# Side-chain swaps in a minibinder against a SoxY-related protein

The target was the SoxY-related AACIE arm protein from Geminicoccus.

Target sequence: MPSEPTPRLAYDRPPLDEVIRAFTNGMAVRTGKVTLDLSPLVENGNAVPVKVTVESPMTEADHVRRIALFNERNPQPDIAVFHLFPGAGRAEVATRMRLATSQKVAAVAEMADGGFWMAEASVVVTLAACIEDLI

Starting binder sequence: GEVELGDLSEEEVERVRREVEKRIPESERGKLKRLFPYYNPNDVKHAAAIFPHPKNSRRIYYVQVPLR

Predicted complex (target, then binder):
């Protein structure tokens, strides 16, 4: 399918900090616990690998409820919201995402105690995205 | 076609089905997108089952089930 212009000019999306604030219902968000594994430079913005790891034993008393991934500049700010469950496994998710342009990506973890933790990273999307736009 | 049952026994698959149902009733989730065994380097075998929400594909249930 030929590339359409991204409709970012047609969308009134909230800025990243407001997206995060909405997800946390205005609660404080701290750095730490969250590792966002994401290349700072990618050639293909259509399938960018990303992994998020959160420091948690995943027990009933201490587990991750949700991990949200947000972008800064795509028309849809939500990349994904993962719902996790205690009792087994690891607090780690991996996916592929579409990044329309160079931008920040944020990972926000909601803990069972109601706390929120985050990490943020910048990604440069190079010539592959520009070439697709010019075709 | 996306799940290789040779990696999971029938008993393991049934255990996963039961544990997923406890967490997310079938009426509240989309179709199974992936099911695969999961290991950390030194730990217990698990299965990971991944379901999108039926109305919002960006909302993803990521269910991990121990297989021992």
């Amino acid at each position: 399918m030929p590339s359409e212009p991204t409709p970012r000019l047609a969308y009134d999306r909230p800025p990243l900090d407001e997206v995060i604030r909405a997800f946390t219902n205005g609660m404080a968000v701290r750095t730490g616990k969250v590792t966002l594994d994401l290349s700072p430079l990618v050639e293909n913005g259509n399938a960018v690998p990303v992994k998020v790891t959160v420091e948690s034993p995943m027990t009933e008393a201490d587990h991750v409820r949700r991990i949200a991934l947000f972008n800064e500049r795509n028309p849809q700010p939500d990349i994904a919201v993962f719902h996790l469950f205690p009792g087994a496994g690891r607090a780690e998710v991996a996916t592929r995402m579409r990044l329309a342009t160079s931008q920040k990506v944020a990972a926000v973890a909601e803990m069972a105690d109601g706390g929120f933790w985050m990490a943020e990273a910048s990604v440069v999307v190079t010539l592959a995205a520009c070439i697709e736009d010019l075709i | 076609g996306e799940v290789e049952l040779g990696d999971l026994s029938e008993e393991e698959v049934e255990r996963v089905r039961r544990e997923v149902e406890k967490r997310i009733p079938e009426s509240e989730r989309g179709k199974l997108k992936r099911l695969f065994p999961y290991y950390n380097p030194n730990d217990v075998k698990h299965a990971a089952a991944i379901f999108p929400h039926p109305k919002n594909s960006r909302r993803i249930y990521y269910v991990q089930v121990p297989l021992r």

Nothing was measured in the laboratory; every structure and outcome below was a computational prediction.

## Strand 4, its adjoining loop and helix 1

Candidate 1 carried P66I, in strand 4 of the binder, and was predicted to bind far more weakly than the starting design. Pro66 had rested against target Ala88, whereas the isoleucine variant could not be placed reliably. The compact ring of proline, or its restraint on the backbone, may have suited this target loop.

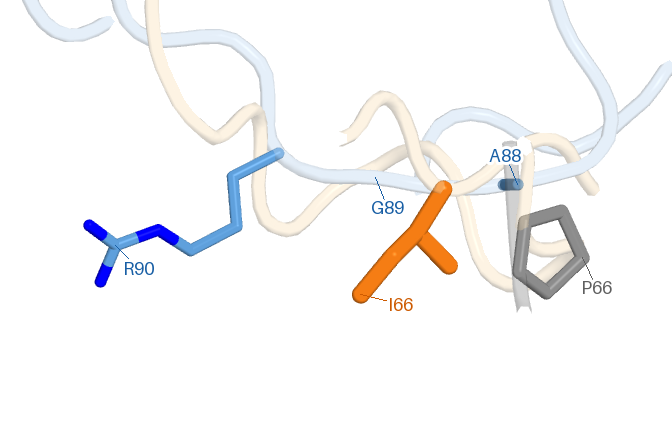
P66I near target Ala88, Gly89 and Arg90, with the old side chain in gray, the new one in orange and target residues in blue. The close-ups each come from a single predicted structure, whose polar contacts are dashed; the discussion ignores those that don't recur across predictions.

With Y61R, also in strand 4, predicted affinity fell sharply in candidate 2. Tyr61 had lain against target His83 and Phe85, and no dependable binding mode emerged without it. A flexible, charged arginine was probably a poor substitute for an aromatic face beside those rings.

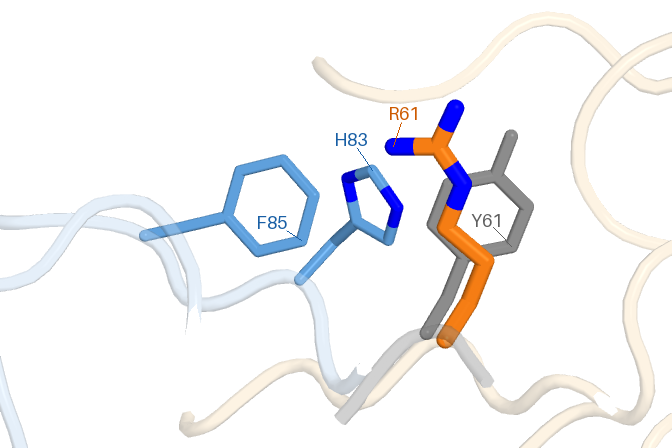
Y61R beside target His83 and Phe85.

Candidate 3, with R23E in helix 1, came out far behind the starting design in the prediction. Arg23 had contacted target Phe85 and hydrogen-bonded to the backbone of target Pro86. Glutamate cannot donate such a bond and offers less nonpolar surface to a ring, although the uncertain complex left the cause open.

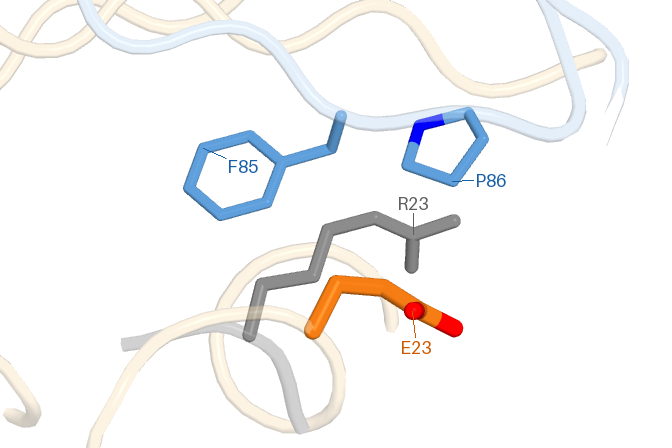
R23E beside target Phe85 and Pro86.

The swap R58I, in the loop before strand 4, made candidate 4 markedly inferior by the score. Arg58 had stretched across target Gln76, Asp78 and Ile79 while its backbone paired with target Val81. The variant had no well-defined position, perhaps because isoleucine lacked both the reach and a positive charge to complement Asp78.

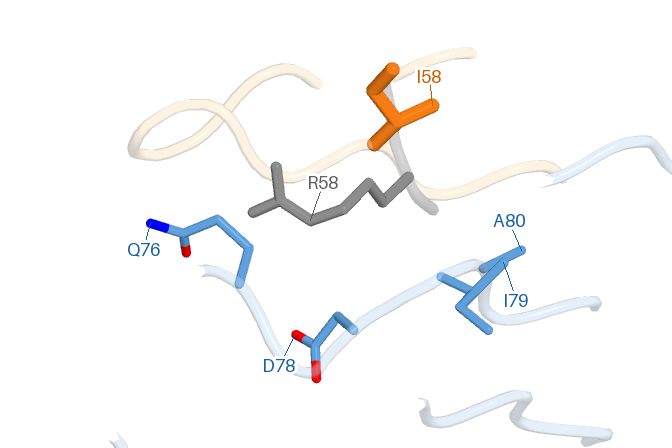
R58I with target Gln76, Asp78, Ile79 and Ala80.

Candidate 5 combined R59Y and I60K in strand 4 and was much less likely to bind, by the model. Arg59 had leaned on target His83. Ile60 had met target Phe82 and formed backbone hydrogen bonds with Val81 and His83, as neighbouring strands do in a sheet. A lysine charge beside Phe82 was a plausible liability, but the variant's placement was unreliable and the swaps were not separated.

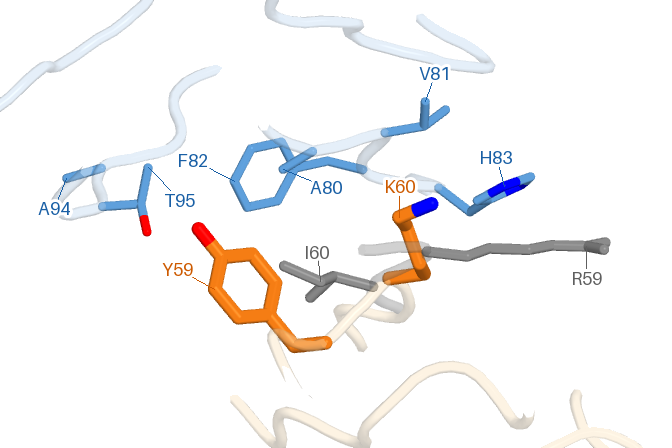
R59Y and I60K near target Val81, Phe82 and His83.

In candidate 6, R58A and R59M together lowered predicted affinity greatly. The arginines had covered the target from Gln76 to His83, and the model found no convincing arrangement without them. Alanine could hardly span the surface that Arg58 had occupied, though the methionine may also have contributed.

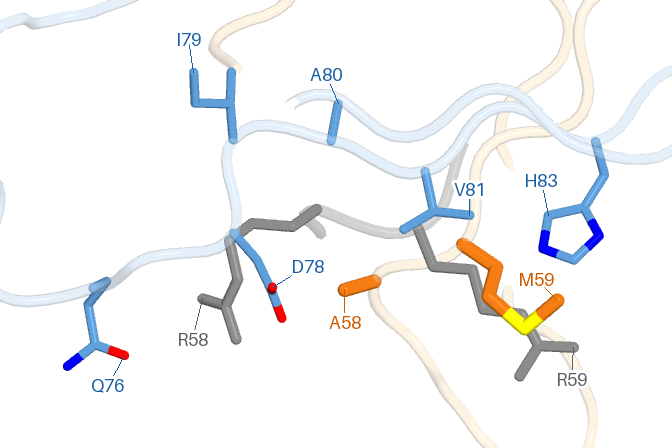
R58A and R59M with target Gln76, Asp78, Ile79, Val81 and His83.

Candidate 7 bore R58Q and was predicted to bind much more weakly than the starting design. Glutamine is polar and fairly long, yet it gave no trustworthy complex. Like isoleucine and alanine, it removed the positive charge near target Asp78, suggesting that polarity alone could not replace the charge or length of arginine.

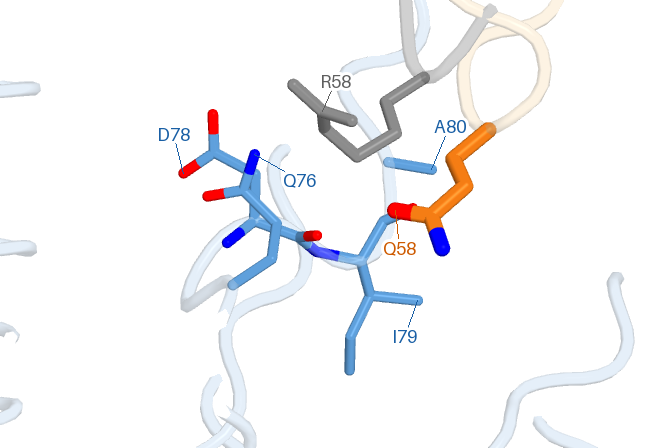
R58Q with target Gln76, Asp78 and Ile79.

R23L in helix 1 and I24M in the following loop put candidate 8 far behind in the prediction. Both original residues had pressed on target Phe85, and the contacts of their replacements could not be established. Since both replacements were hydrophobic, shape around that ring may have mattered, but neither swap could be blamed individually. The starting sequence remained the best design so far.

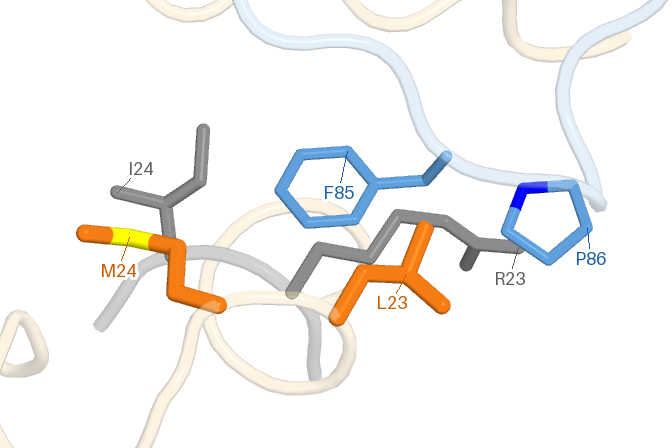
R23L and I24M beside target Phe85 and Pro86.

Candidate 9 carried R59I in strand 4 and was predicted to bind far more tightly. Where Arg59 had sat against target His83, Ile59 only grazed Val81 and His83, so direct contacts did not explain the gain. Isoleucine, being β-branched, favors extended backbones and may have steadied the pairing strand. This became the best design so far, and R59I was carried forward.

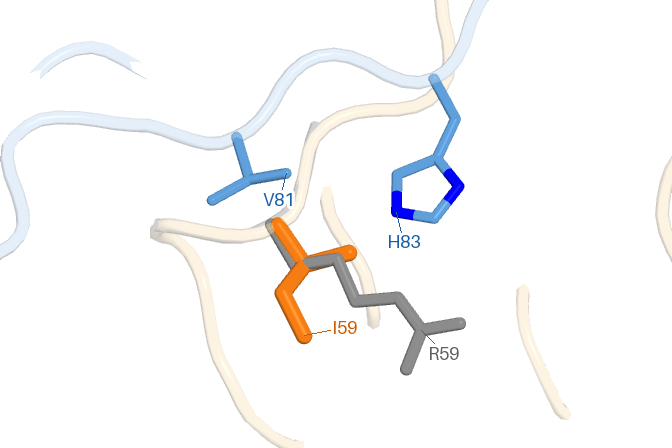
R59I beside target Val81 and His83.

Adding R23Y and Y62E in candidate 10 caused predicted affinity to fall steeply from that of candidate 9. Tyr62, in strand 4, had paired its backbone with target His83 and touched Val93, while Arg23 had engaged target Phe85 and Pro86. The model could not settle on a complex. Either a carboxylate near the nonpolar Val93 or a bulky ring at binder position 23 could have been responsible.

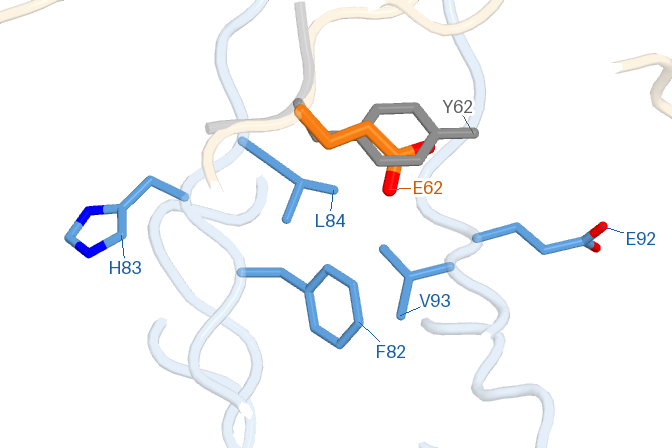
Y62E among target Phe82, His83, Leu84, Glu92 and Val93.

## Strands 2 and 3 and the target loop around Gly89

Candidate 11 introduced Y38D and Y39D into strand 2 and was greatly inferior by the score to candidate 9. Tyr38 had lain along target Arg90, which Tyr39 had only brushed. In the variant the binder shifted, leaving Asp38 without a consistent partner and Asp39 just within reach of target Ala94. Acidic residues thus gained no hold on the arginine, which seemed better served by an aromatic surface.

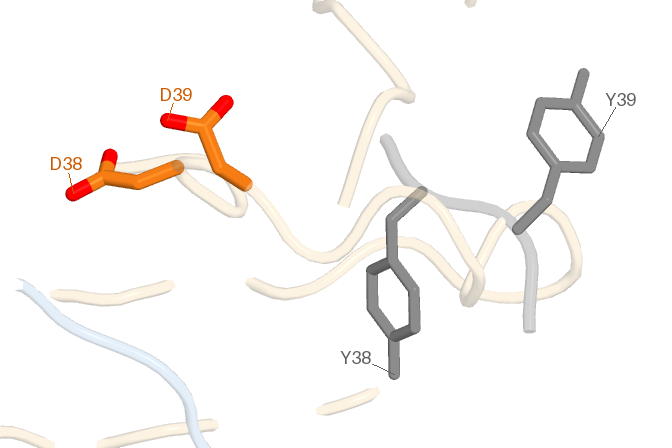
Y38D and Y39D on the binder, with no target residue near enough to be drawn.

With H46W in strand 3, candidate 12 came out behind in the prediction. In the best design so far, His46 had only skimmed target Ala88 and Gly89, and tryptophan made fuller contact with both. The contacts therefore did not account for the loss, although the large indole may have been awkward to accommodate. His46 was retained.

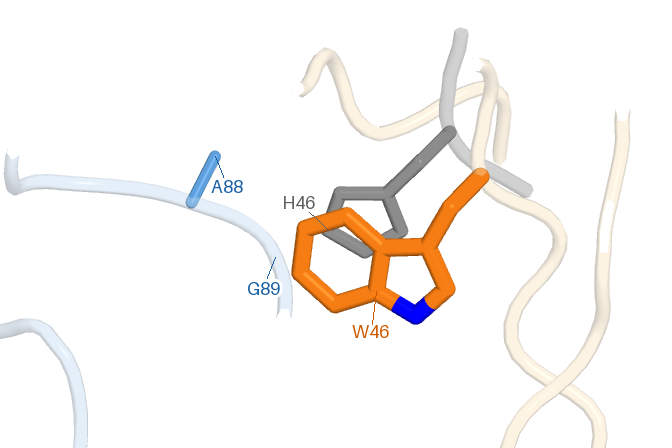
H46W beside target Ala88 and Gly89.

## The paired strands and their flanks

Candidate 13 had I60R and Q64E, both in strand 4, and by the model it was far less likely to bind than candidate 9. Ile60 had adjoined target Phe82, and Gln64 had touched target Gly89 and hydrogen-bonded to the backbone of Arg90. No reliable complex was obtained. As in candidate 5, a charge beside Phe82 was suspect, but again a second swap clouded the interpretation.

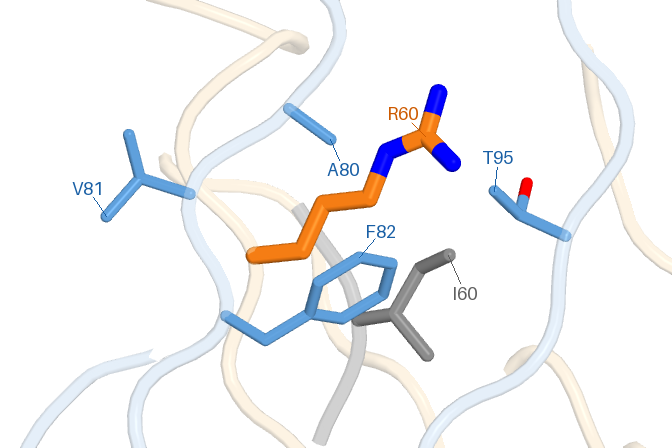
I60R with target Ala80, Val81, Phe82 and Thr95.

Predicted affinity fell a long way in candidate 14, which carried Q64F. The binder's position became uncertain once the glutamine next to target Gly89 and Arg90 was replaced. A phenyl ring cannot hydrogen-bond to the Arg90 backbone, so this site probably needed a slimmer, polar side chain.

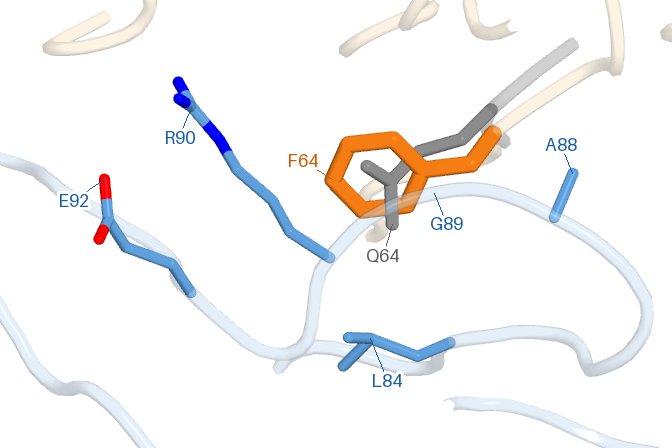
Q64F near target Ala88, Gly89, Arg90 and Glu92.

Candidate 15 combined R23L and I60L and was predicted to bind more tightly than candidate 9. Leu23 kept the contact with target Phe85 but gave up the hydrogen bond to Pro86. Leu60 preserved both the backbone pairing and the contact with target Phe82, and binder Tyr62 newly reached target Leu84. Better nonpolar fit was a reasonable explanation, though neither swap could be credited alone. The Pro86 bond was evidently dispensable here, and the loss in candidate 8 may have reflected I24M or the different background. Both swaps entered the best design so far.

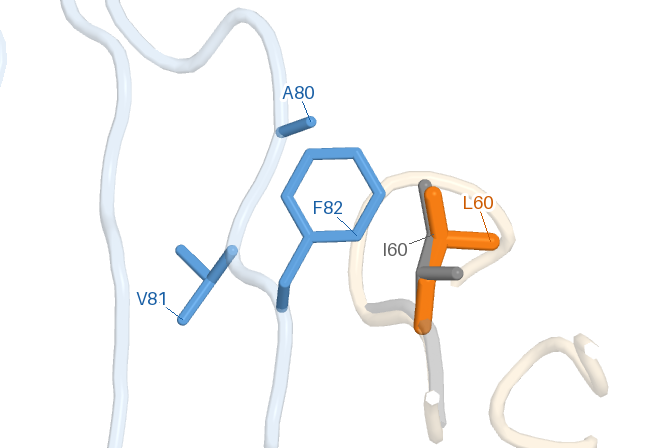
I60L beside target Ala80, Val81 and Phe82.

N40D in strand 2 and Y62Q in strand 4 brought candidate 16 out ahead of candidate 15 in the prediction. Tyr62 had nestled against target Phe82, Leu84 and Val93. Gln62 lost that packing, kept the backbone pairing with His83 and added a hydrogen bond to the backbone of target Glu92. Its neutral amide can donate such a bond, unlike the glutamate in candidate 10, which may have helped. Binder residue 40 had no persistent target contact before or after, but an indirect effect could not be excluded. Both swaps were carried forward.

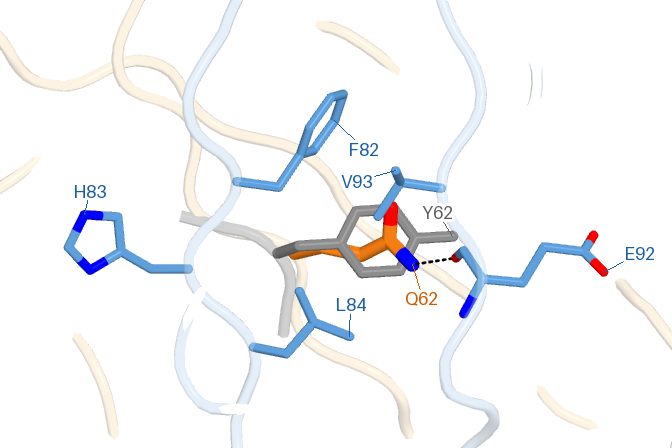
Y62Q among target Phe82, His83, Leu84, Glu92 and Val93.

Candidate 17, with Y38F in strand 2 and L60P in strand 4, was far inferior by the score to candidate 16. Tyr38 had both contacted target Arg90 and hydrogen-bonded to its backbone, whereas Phe38 found no lasting partner. The binder docked differently, with Pro60 against target Ala80 instead of Phe82; the backbone bond to Val81 survived, but that to His83 did not. Proline lacks a backbone NH and probably interrupted the strand pairing, although the missing tyrosine hydroxyl may have added to the loss.

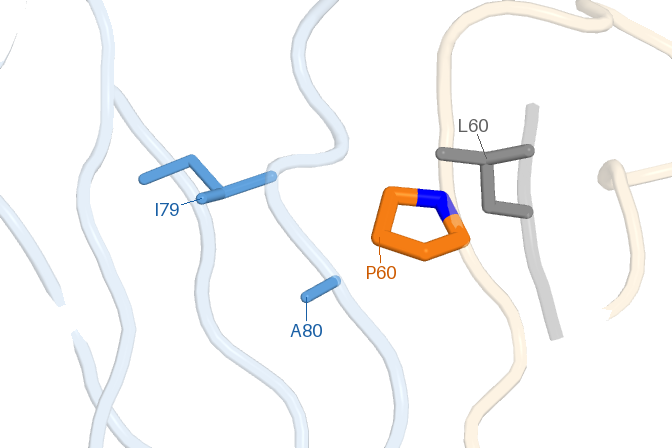
L60P with target Ile79 and Ala80.

## The interface as a whole

Candidate 16 was the best design overall. It carried R23L, N40D, R59I, I60L and Y62Q, had a confidently modelled interface, and was predicted to bind far more tightly than the starting design.

Final binder sequence: GEVELGDLSEEEVERVRREVEKLIPESERGKLKRLFPYYDPNDVKHAAAIFPHPKNSRILYQVQVPLR

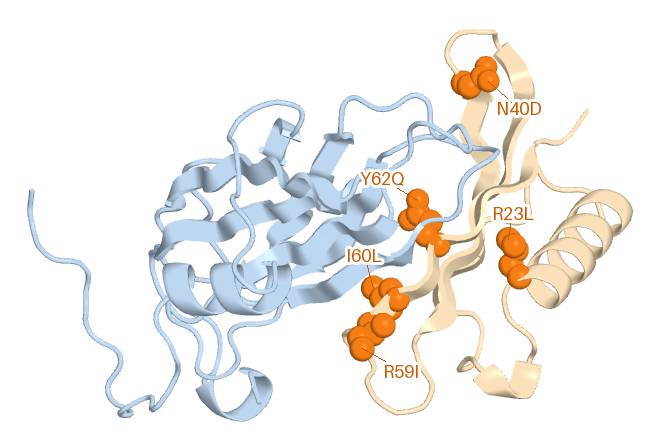
The final complex, with the target in pale blue, the binder in pale orange and side chains that differ from the start as orange spheres.

The predictions favored a binder strand paired with target Val81 and His83 through the backbones of binder residues 58, 60 and 62. Along it, they favored arginine at 58 near target Asp78, isoleucine at 59, and an aliphatic residue at 60 against target Phe82. Neutral amides at 62 and 64 suited the backbone of target Glu92 and Arg90. Binder Leu23, Ile24, Tyr61 and Val63 gave target Phe85 a largely nonpolar surround, while binder Tyr38 and Pro66 met the target loop at Arg90 and Ala88.

The predictions disfavored replacing binder Arg58, and also glutamate at 23, arginine at 61, isoleucine at 66 and larger rings at 46 or 64. On the weaker evidence of paired swaps, they also disfavored positive charge or proline at 60 and acidic residues at 38, 39 or 62. Overall, they favored intact strand pairing and well-matched side chains over simply adding contact.